Client: Which surface does this nanobody cover on its target, a LysM domain-containing protein from Paenibacillus?

Target sequence: MLGGDLDAYASSDHTPIEYSVEIVNGDTLWSIASKHVHKGQDVREYIYNLKKVNGLKSSILQEGQTLRLP

Starting nanobody: QVQLVESGGGSVQAGGSLRLSCAASGNTSSIRLMGWFRQAPGKEREGVAALNIRKRKAYYADSVKGRFTVSLDNAKNTVYLQMNSLKPEDTALYYCAAASRVISPRHFDEDVYNYWGQGTQVTVSA

Predicted starting complex, target first:
């Protein structure tokens, strides 16, 4: 029986897929986090991680900016 | 609200060409991503091509790369799918879809798309 699942099958399968969104006018960190937070996850914690992975020093978002999702 | 209407489908012999059109109307300024999907008999619907409108970046499924080209006519709010070197395997109902935001790399994920056309049939005979 295969000991692992298919995700451990190849080296490229061990690399997590990095998702990103392009900012549209009217987006906020709250609105982005609310749409992408997983069930049961704290939205404020998601915003913290969102700022961290993107190196954000402020909450200002610019249209067309690419925001990596944690 | 956006409405999408596909046209340009039809029957063609293998090796031939067709150009599909997807005319968008309504709040078209909100569209950021256009996609082409297809569903062959007995198969699940699959992504074929997509276009990031703002960045003018196109994406293609491996099965159509080099044969299909997506393009945009902003003045007509129309996206085209040029299909060359058609094969019987390309026979399917082709759908146009539009999304109000881009989420990478989910350009072929149906759940990203907010609006869908009715589909246009493409039939490629051997």

Consultant: It covers the target strand from Ser20 to Glu22, the loops on either side, and Glu63 in another loop. Every structure and binding effect here is computed rather than measured. Numbering is sequential along each chain, with no antibody scheme. Each variant modifies the baseline, the best design so far.

Client: What does I103E/S104T do? In CDR3, Ile103 rests on target Val21, and Ser104 hydrogen-bonds to target Ser20, backbone to backbone.

Consultant: Predicted affinity is lower. Both contacts persist and Glu103 pairs with target Lys35, but the binder shifts: its Lys55 reaches target Gly64 while its Arg106 leaves target Tyr19. That rearrangement may outweigh the new salt bridge.

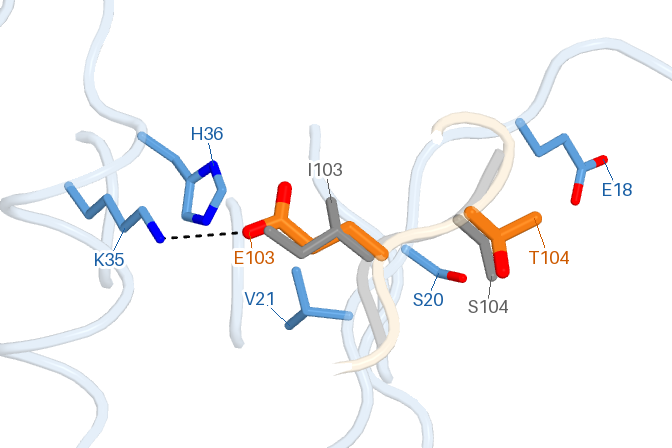
I103E/S104T near target Ser20, Val21 and Lys35, with old side chains gray, new ones orange and target residues blue. Only one of the repeated predictions is pictured each time, with dashes for its possible hydrogen bonds; a bond that most other predictions lack is treated as absent in the text.

Client: And R32K/S100F? Arg32 in CDR1 forms a salt bridge with target Glu63; Ser100 in CDR3 grazes target Val24.

Consultant: The pair is expected to hurt. Lys32 keeps the bridge and meets target Val24, which Phe100 only brushes. The pose moves, bringing binder Arg54 against target Gly64. These contacts don't explain the decline.

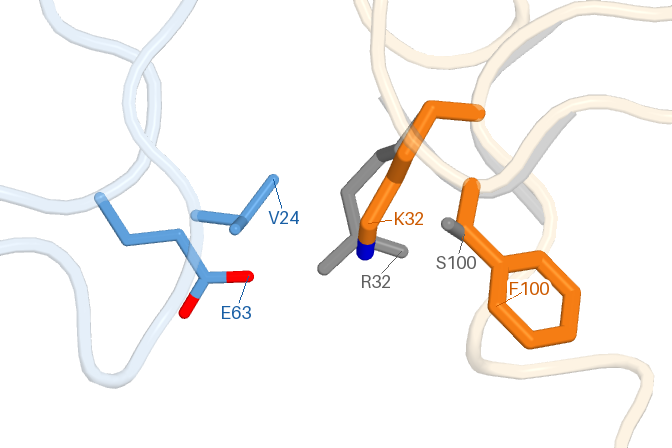
R32K/S100F with target Val24 and Glu63.

Client: What about V102K? Val102 in CDR3 lies against target Glu22, their backbones hydrogen-bonded.

Consultant: Predicted affinity is far lower, and no reliable binding pose emerges. Despite the nearby acid, a long, charged side chain may fit poorly where the backbones pair.

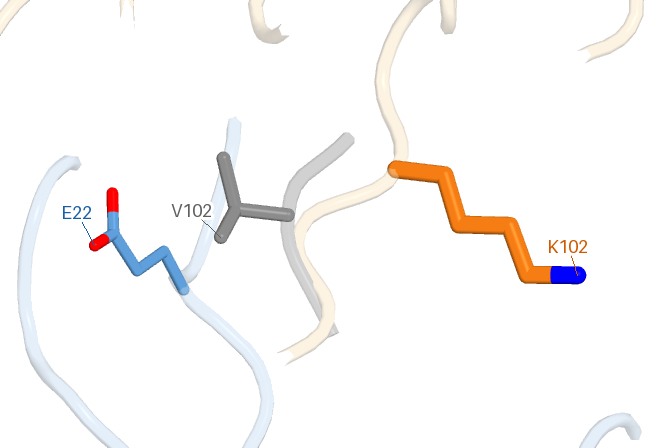
V102K overlaid on the earlier pose, beside target Glu22.

Client: How does K55R/S104T fare? Lys55 in CDR2 leans on target Glu22 and pairs with its charge; Ser104 bonds to target Ser20.

Consultant: It is predicted to be deleterious, although those contacts survive and Arg55 adds hydrogen bonds to target Thr66 and the Gly64 backbone. S104T recurs in a losing pair, making it a suspect, but it is not isolated.

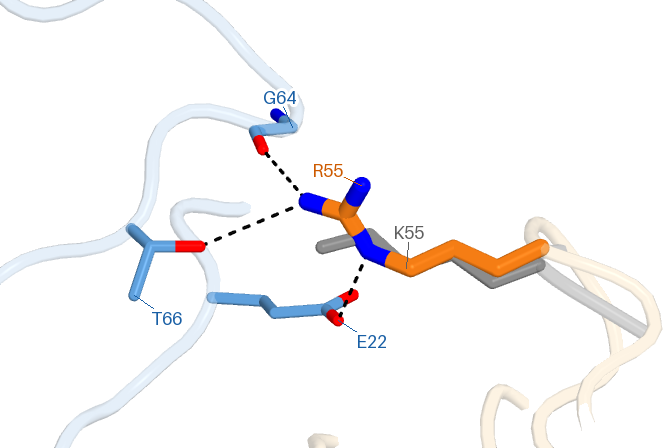
K55R with target Glu22, Gly64 and Thr66.

Client: And R101K? Arg101 in CDR3 forms a salt bridge with target Asp27, near the target's positive Lys35.

Consultant: Predicted affinity is lower, and the pose becomes uncertain. Lysine preserves the charge, so arginine's reach or its broad hydrogen-bonding tip probably matters.

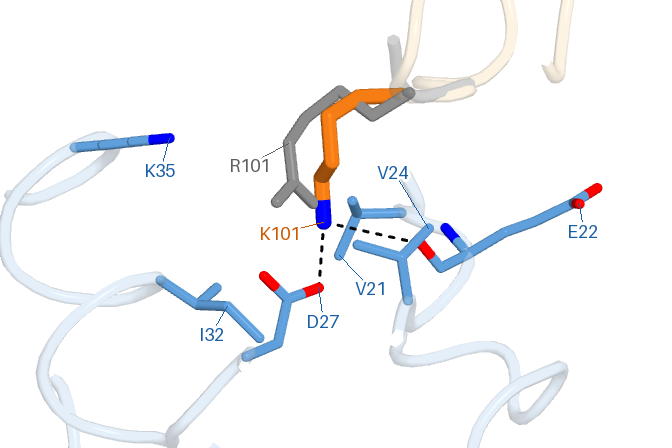
R101K near target Glu22, Asp27 and Lys35.

Client: What of S100P/P105Q? Ser100 skims target Val24, while Pro105 in CDR3 nestles against target Ile17 and Tyr19.

Consultant: This is expected to hurt badly, leaving no dependable pose. Proline could distort the loop, or polar glutamine could suit the hydrophobic patch poorly.

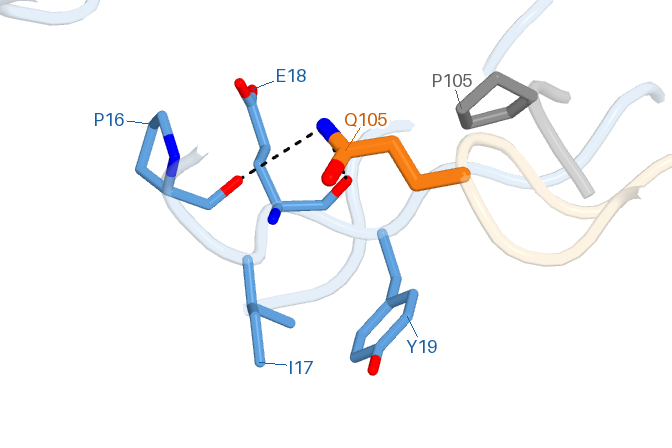
P105Q beside target Ile17 and Tyr19.

Client: And R54H/S104L? Arg54 in CDR2 pairs with target Glu63; Ser104 holds the backbone of target Ser20.

Consultant: Together they are predicted to be neutral, so the baseline stays. His54 has no stable contact, Leu104 keeps the backbone bond, and binder Lys55 gains a hydrogen bond to target Gly64. The lost bridge seems dispensable or compensated.

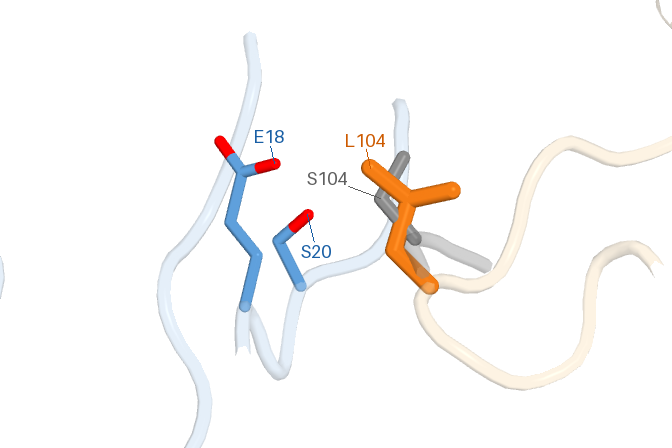
S104L with target Glu18 and Ser20.

Client: What does R54E do to that same bridge with target Glu63?

Consultant: Predicted affinity is much lower, with no convincing pose. Repulsion between the two acids is a likely reason, since the histidine variant tolerates simply losing the bridge.

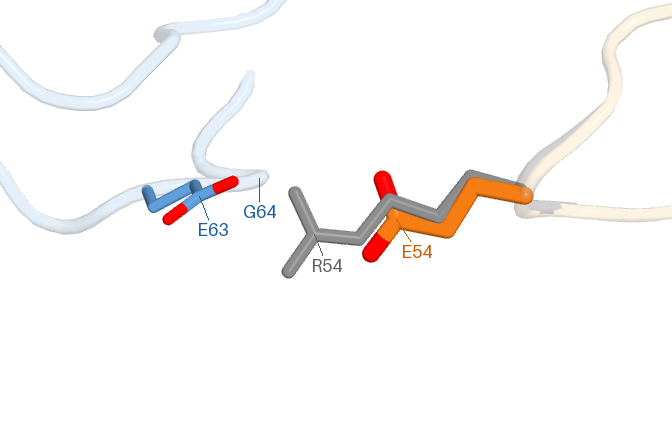
R54E overlaid on the earlier pose, near target Glu63 and Gly64.

Client: How about V102Q/I103N? Val102 and Ile103 lie along target Glu22 and Val21, respectively.

Consultant: It is predicted to be strongly deleterious, and the binder cannot be placed reliably. Polar amides probably replace the nonpolar packing poorly, though their separate effects are unknown.

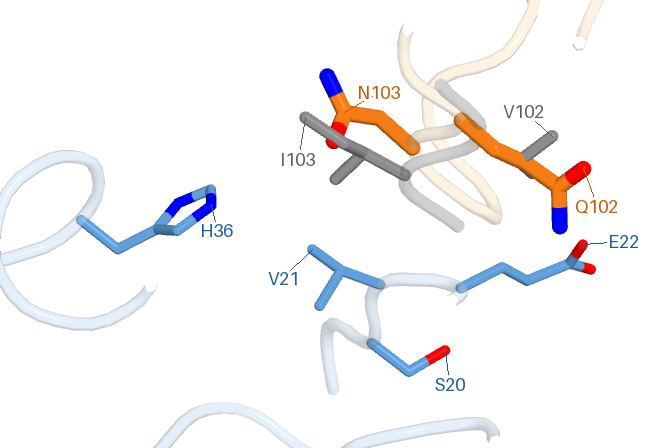
V102Q/I103N overlaid on the earlier pose, along target Ser20, Val21 and Glu22.

Client: And S104F/P105A? Ser104 bonds to target Ser20, and Pro105 covers target Ile17 and Tyr19.

Consultant: Predicted affinity is far lower, with the pose unresolved. Alanine gives up proline's rigidity and some packing surface, while phenylalanine may crowd the strand; either could be responsible.

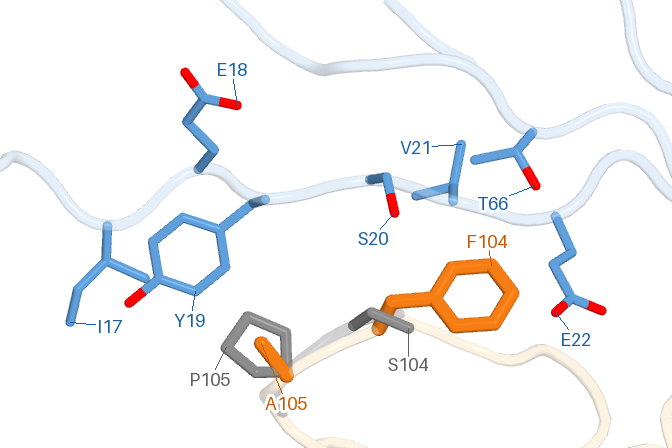
S104F/P105A overlaid on the earlier pose, near target Ile17, Tyr19 and Ser20.

Client: What happens with R32G/R54Y? Both arginines form salt bridges with target Glu63.

Consultant: The variant is expected to hurt severely, and it yields no trustworthy pose. Removing both positive partners plausibly leaves that acid uncompensated; glycine may also loosen CDR1.

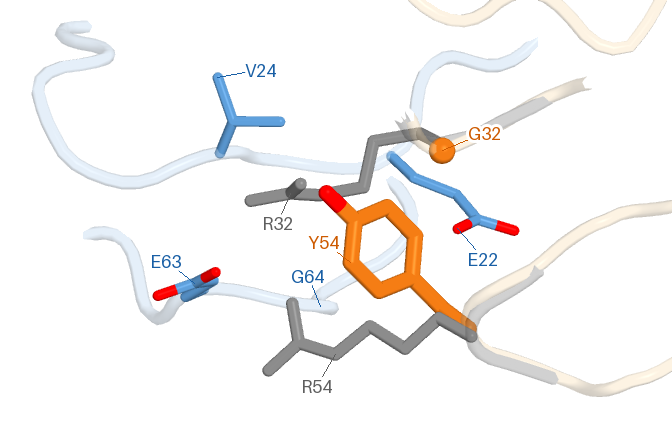
R32G/R54Y overlaid on the earlier pose, around target Val24 and Glu63.

Client: And P105V/R106I? Pro105 touches target Ile17 and shares target Tyr19 with Arg106.

Consultant: Predicted affinity is much lower, without a clear pose. Hydrophobicity alone seems insufficient. Each pair replacing Pro105 fares badly, which suggests its ring matters without proving it.

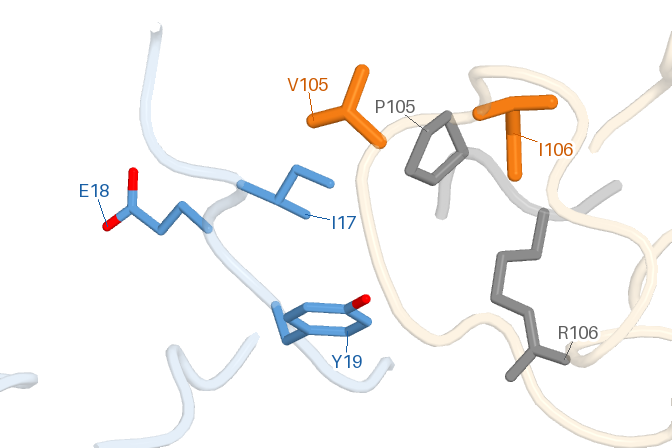
P105V/R106I beside target Ile17 and Tyr19.

Client: What about S100L? Ser100 makes only glancing contact with target Val24.

Consultant: Predicted affinity is higher, and this becomes the baseline. Leu100 still only grazes that valine, so contacts don't explain the gain. Leucine might support the loop's shape; the earlier phenylalanine and proline came with other substitutions, which clouds comparison.

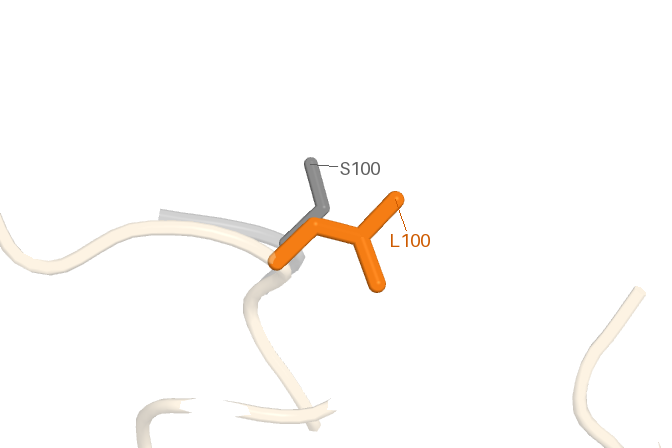
S100L, with no target residue close enough to draw.

Client: And R106L/D111G? Arg106 rests on target Tyr19; Asp111, also in CDR3, has no lasting target contact.

Consultant: The pair is predicted to be beneficial and joins the baseline. Leu106 keeps the tyrosine contact, and Gly111 makes no stable one. Leucine may suit the aromatic ring better, or glycine may relax the loop.

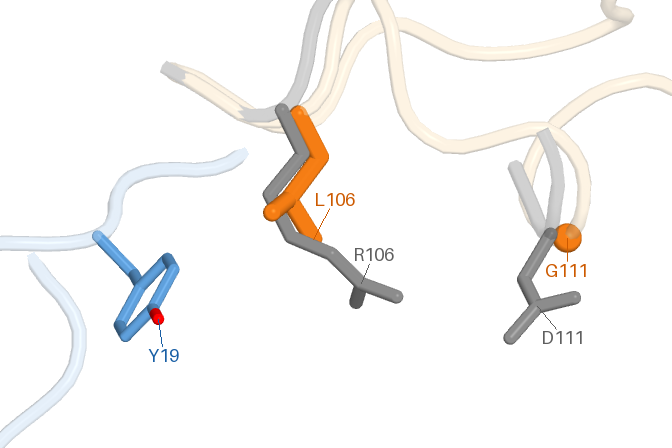
R106L/D111G with target Tyr19.

Client: How does R101Y/L106I compare? Arg101 pairs with target Asp27, and Leu106 sits against target Tyr19.

Consultant: It is expected to hurt greatly, and no credible pose remains. Tyrosine cannot supply the salt bridge, and isoleucine's branching may fit poorly.

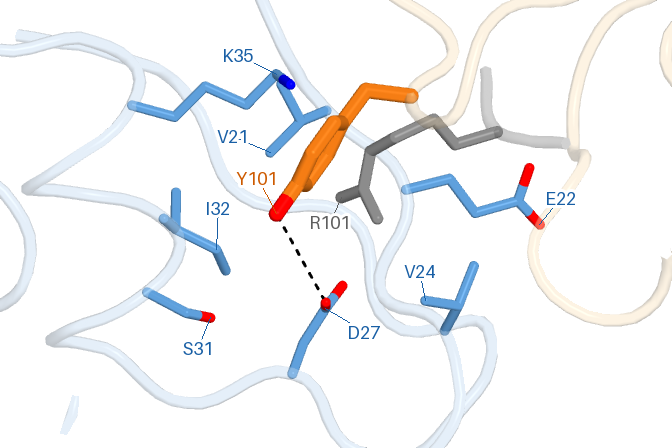
R101Y near target Val24, Asp27 and Lys35.

Client: And K55H? Lys55 lies against target Glu22, forming a salt bridge.

Consultant: Predicted affinity is essentially unchanged, so the baseline keeps lysine. His55 hydrogen-bonds to that glutamate, apparently an adequate replacement. Binder Arg54 trades its bridge with target Glu63 for a bond to that residue's backbone and contact with target Gly64.

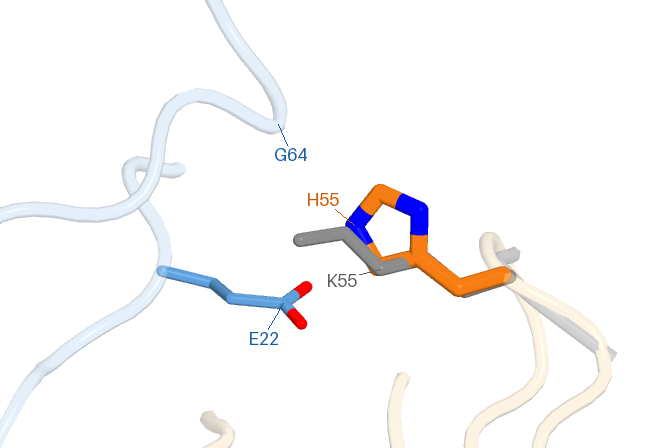
K55H beside target Glu22 and Gly64.

Client: What of I53T/D109S? Neither Ile53 in CDR2 nor Asp109 in CDR3 consistently touches the target.

Consultant: These substitutions are expected to help, and both carry forward. Thr53 still has no stable contact, Ser109 brushes target Tyr9, and binder Lys55 gains a hydrogen bond to the backbone of target Gly64. A subtle CDR2 adjustment, or less negative charge facing an acidic surface, could contribute.

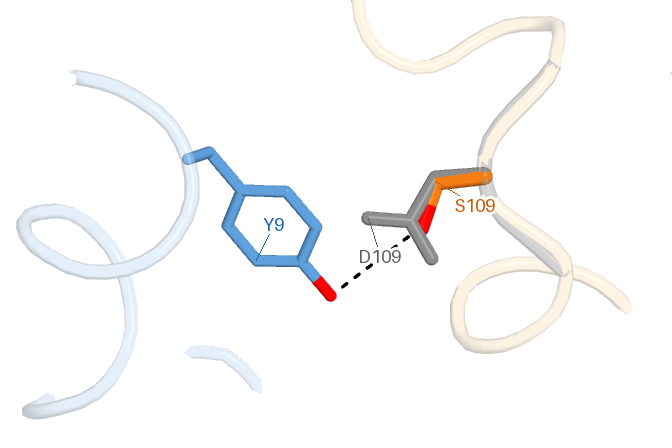
D109S near target Tyr9.

Client: And N52M/S109F? Asn52 in CDR2 hydrogen-bonds to target Glu22; Ser109 just reaches target Tyr9.

Consultant: Predicted affinity is far lower. Neither new residue holds a contact, binder Lys55 loses target Gly64, and binder Ile103 leaves target Val21. Methionine cannot replace asparagine's hydrogen bond, and the bulk of either newcomer may disturb the fit.

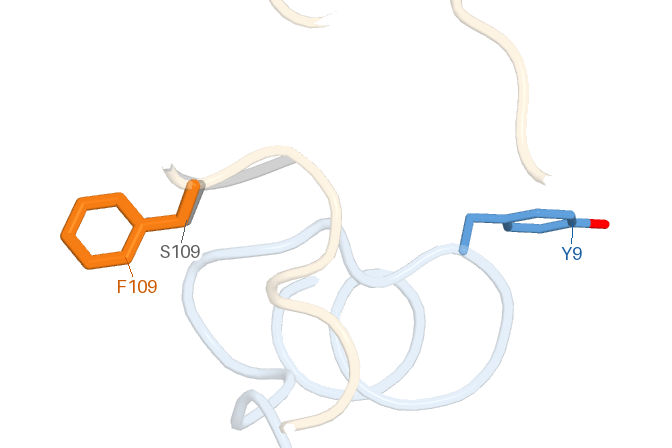
S109F with target Tyr9.

Client: What about R101P/F108L? Arg101 now bonds to the backbone of target Glu22 as well as pairing with target Asp27; Phe108 in CDR3 has no persistent target contact.

Consultant: This is predicted to be highly deleterious, with no reliable pose. Proline cannot make arginine's bonds and may bend the loop, while Phe108 might have a structural role.

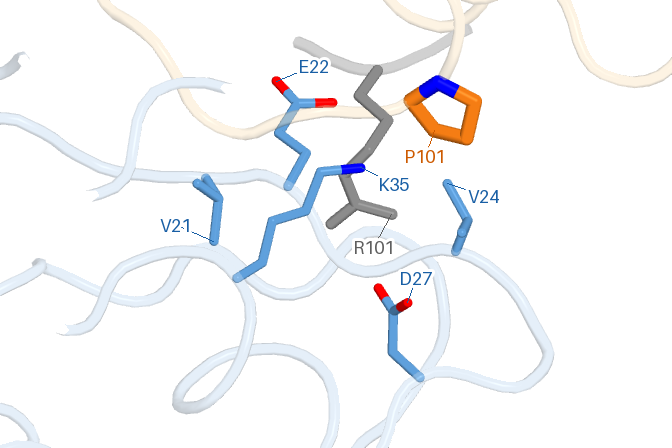
R101P overlaid on the earlier pose, near target Glu22, Asp27 and Lys35.

Client: Which design is best overall?

Consultant: The one carrying I53T/S100L/R106L/D109S/D111G. Its predicted affinity is far higher than the starting nanobody's, with moderate confidence in the modelled interface.

Its sequence: QVQLVESGGGSVQAGGSLRLSCAASGNTSSIRLMGWFRQAPGKEREGVAALNTRKRKAYYADSVKGRFTVSLDNAKNTVYLQMNSLKPEDTALYYCAAALRVISPLHFSEGVYNYWGQGTQVTVSA

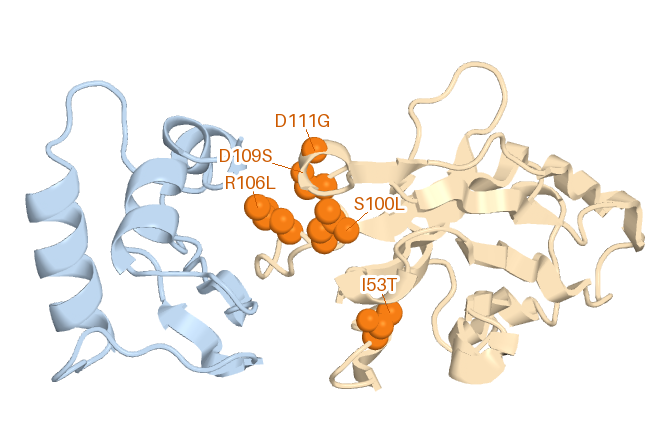
The whole final complex, target pale blue and binder pale orange, with side chains that differ from the start as orange spheres.

Client: So what does this target want from a binder?

Consultant: The predictions favor a CDR3 running along the target strand, with binder positions 102 and 104 bonding through their backbones to target Glu22 and Ser20. They favor nonpolar Val102 and Ile103 on that strand, Pro105 against target Ile17 and Tyr19, and probably Leu106 beside it. Arg101 suits target Asp27 better than even lysine does.

Around this core, they favor hydrogen-bond donors at binder positions 52 and 55 for target Glu22, and positive charge from binder position 32 or 54 for target Glu63. The predicted gains come at the margins: Leu100, and paired substitutions that remove acids from CDR3. They argue against an acid at 54, lysine at 102, polar replacements across 102 and 103, and giving up Arg101 or, probably, Pro105.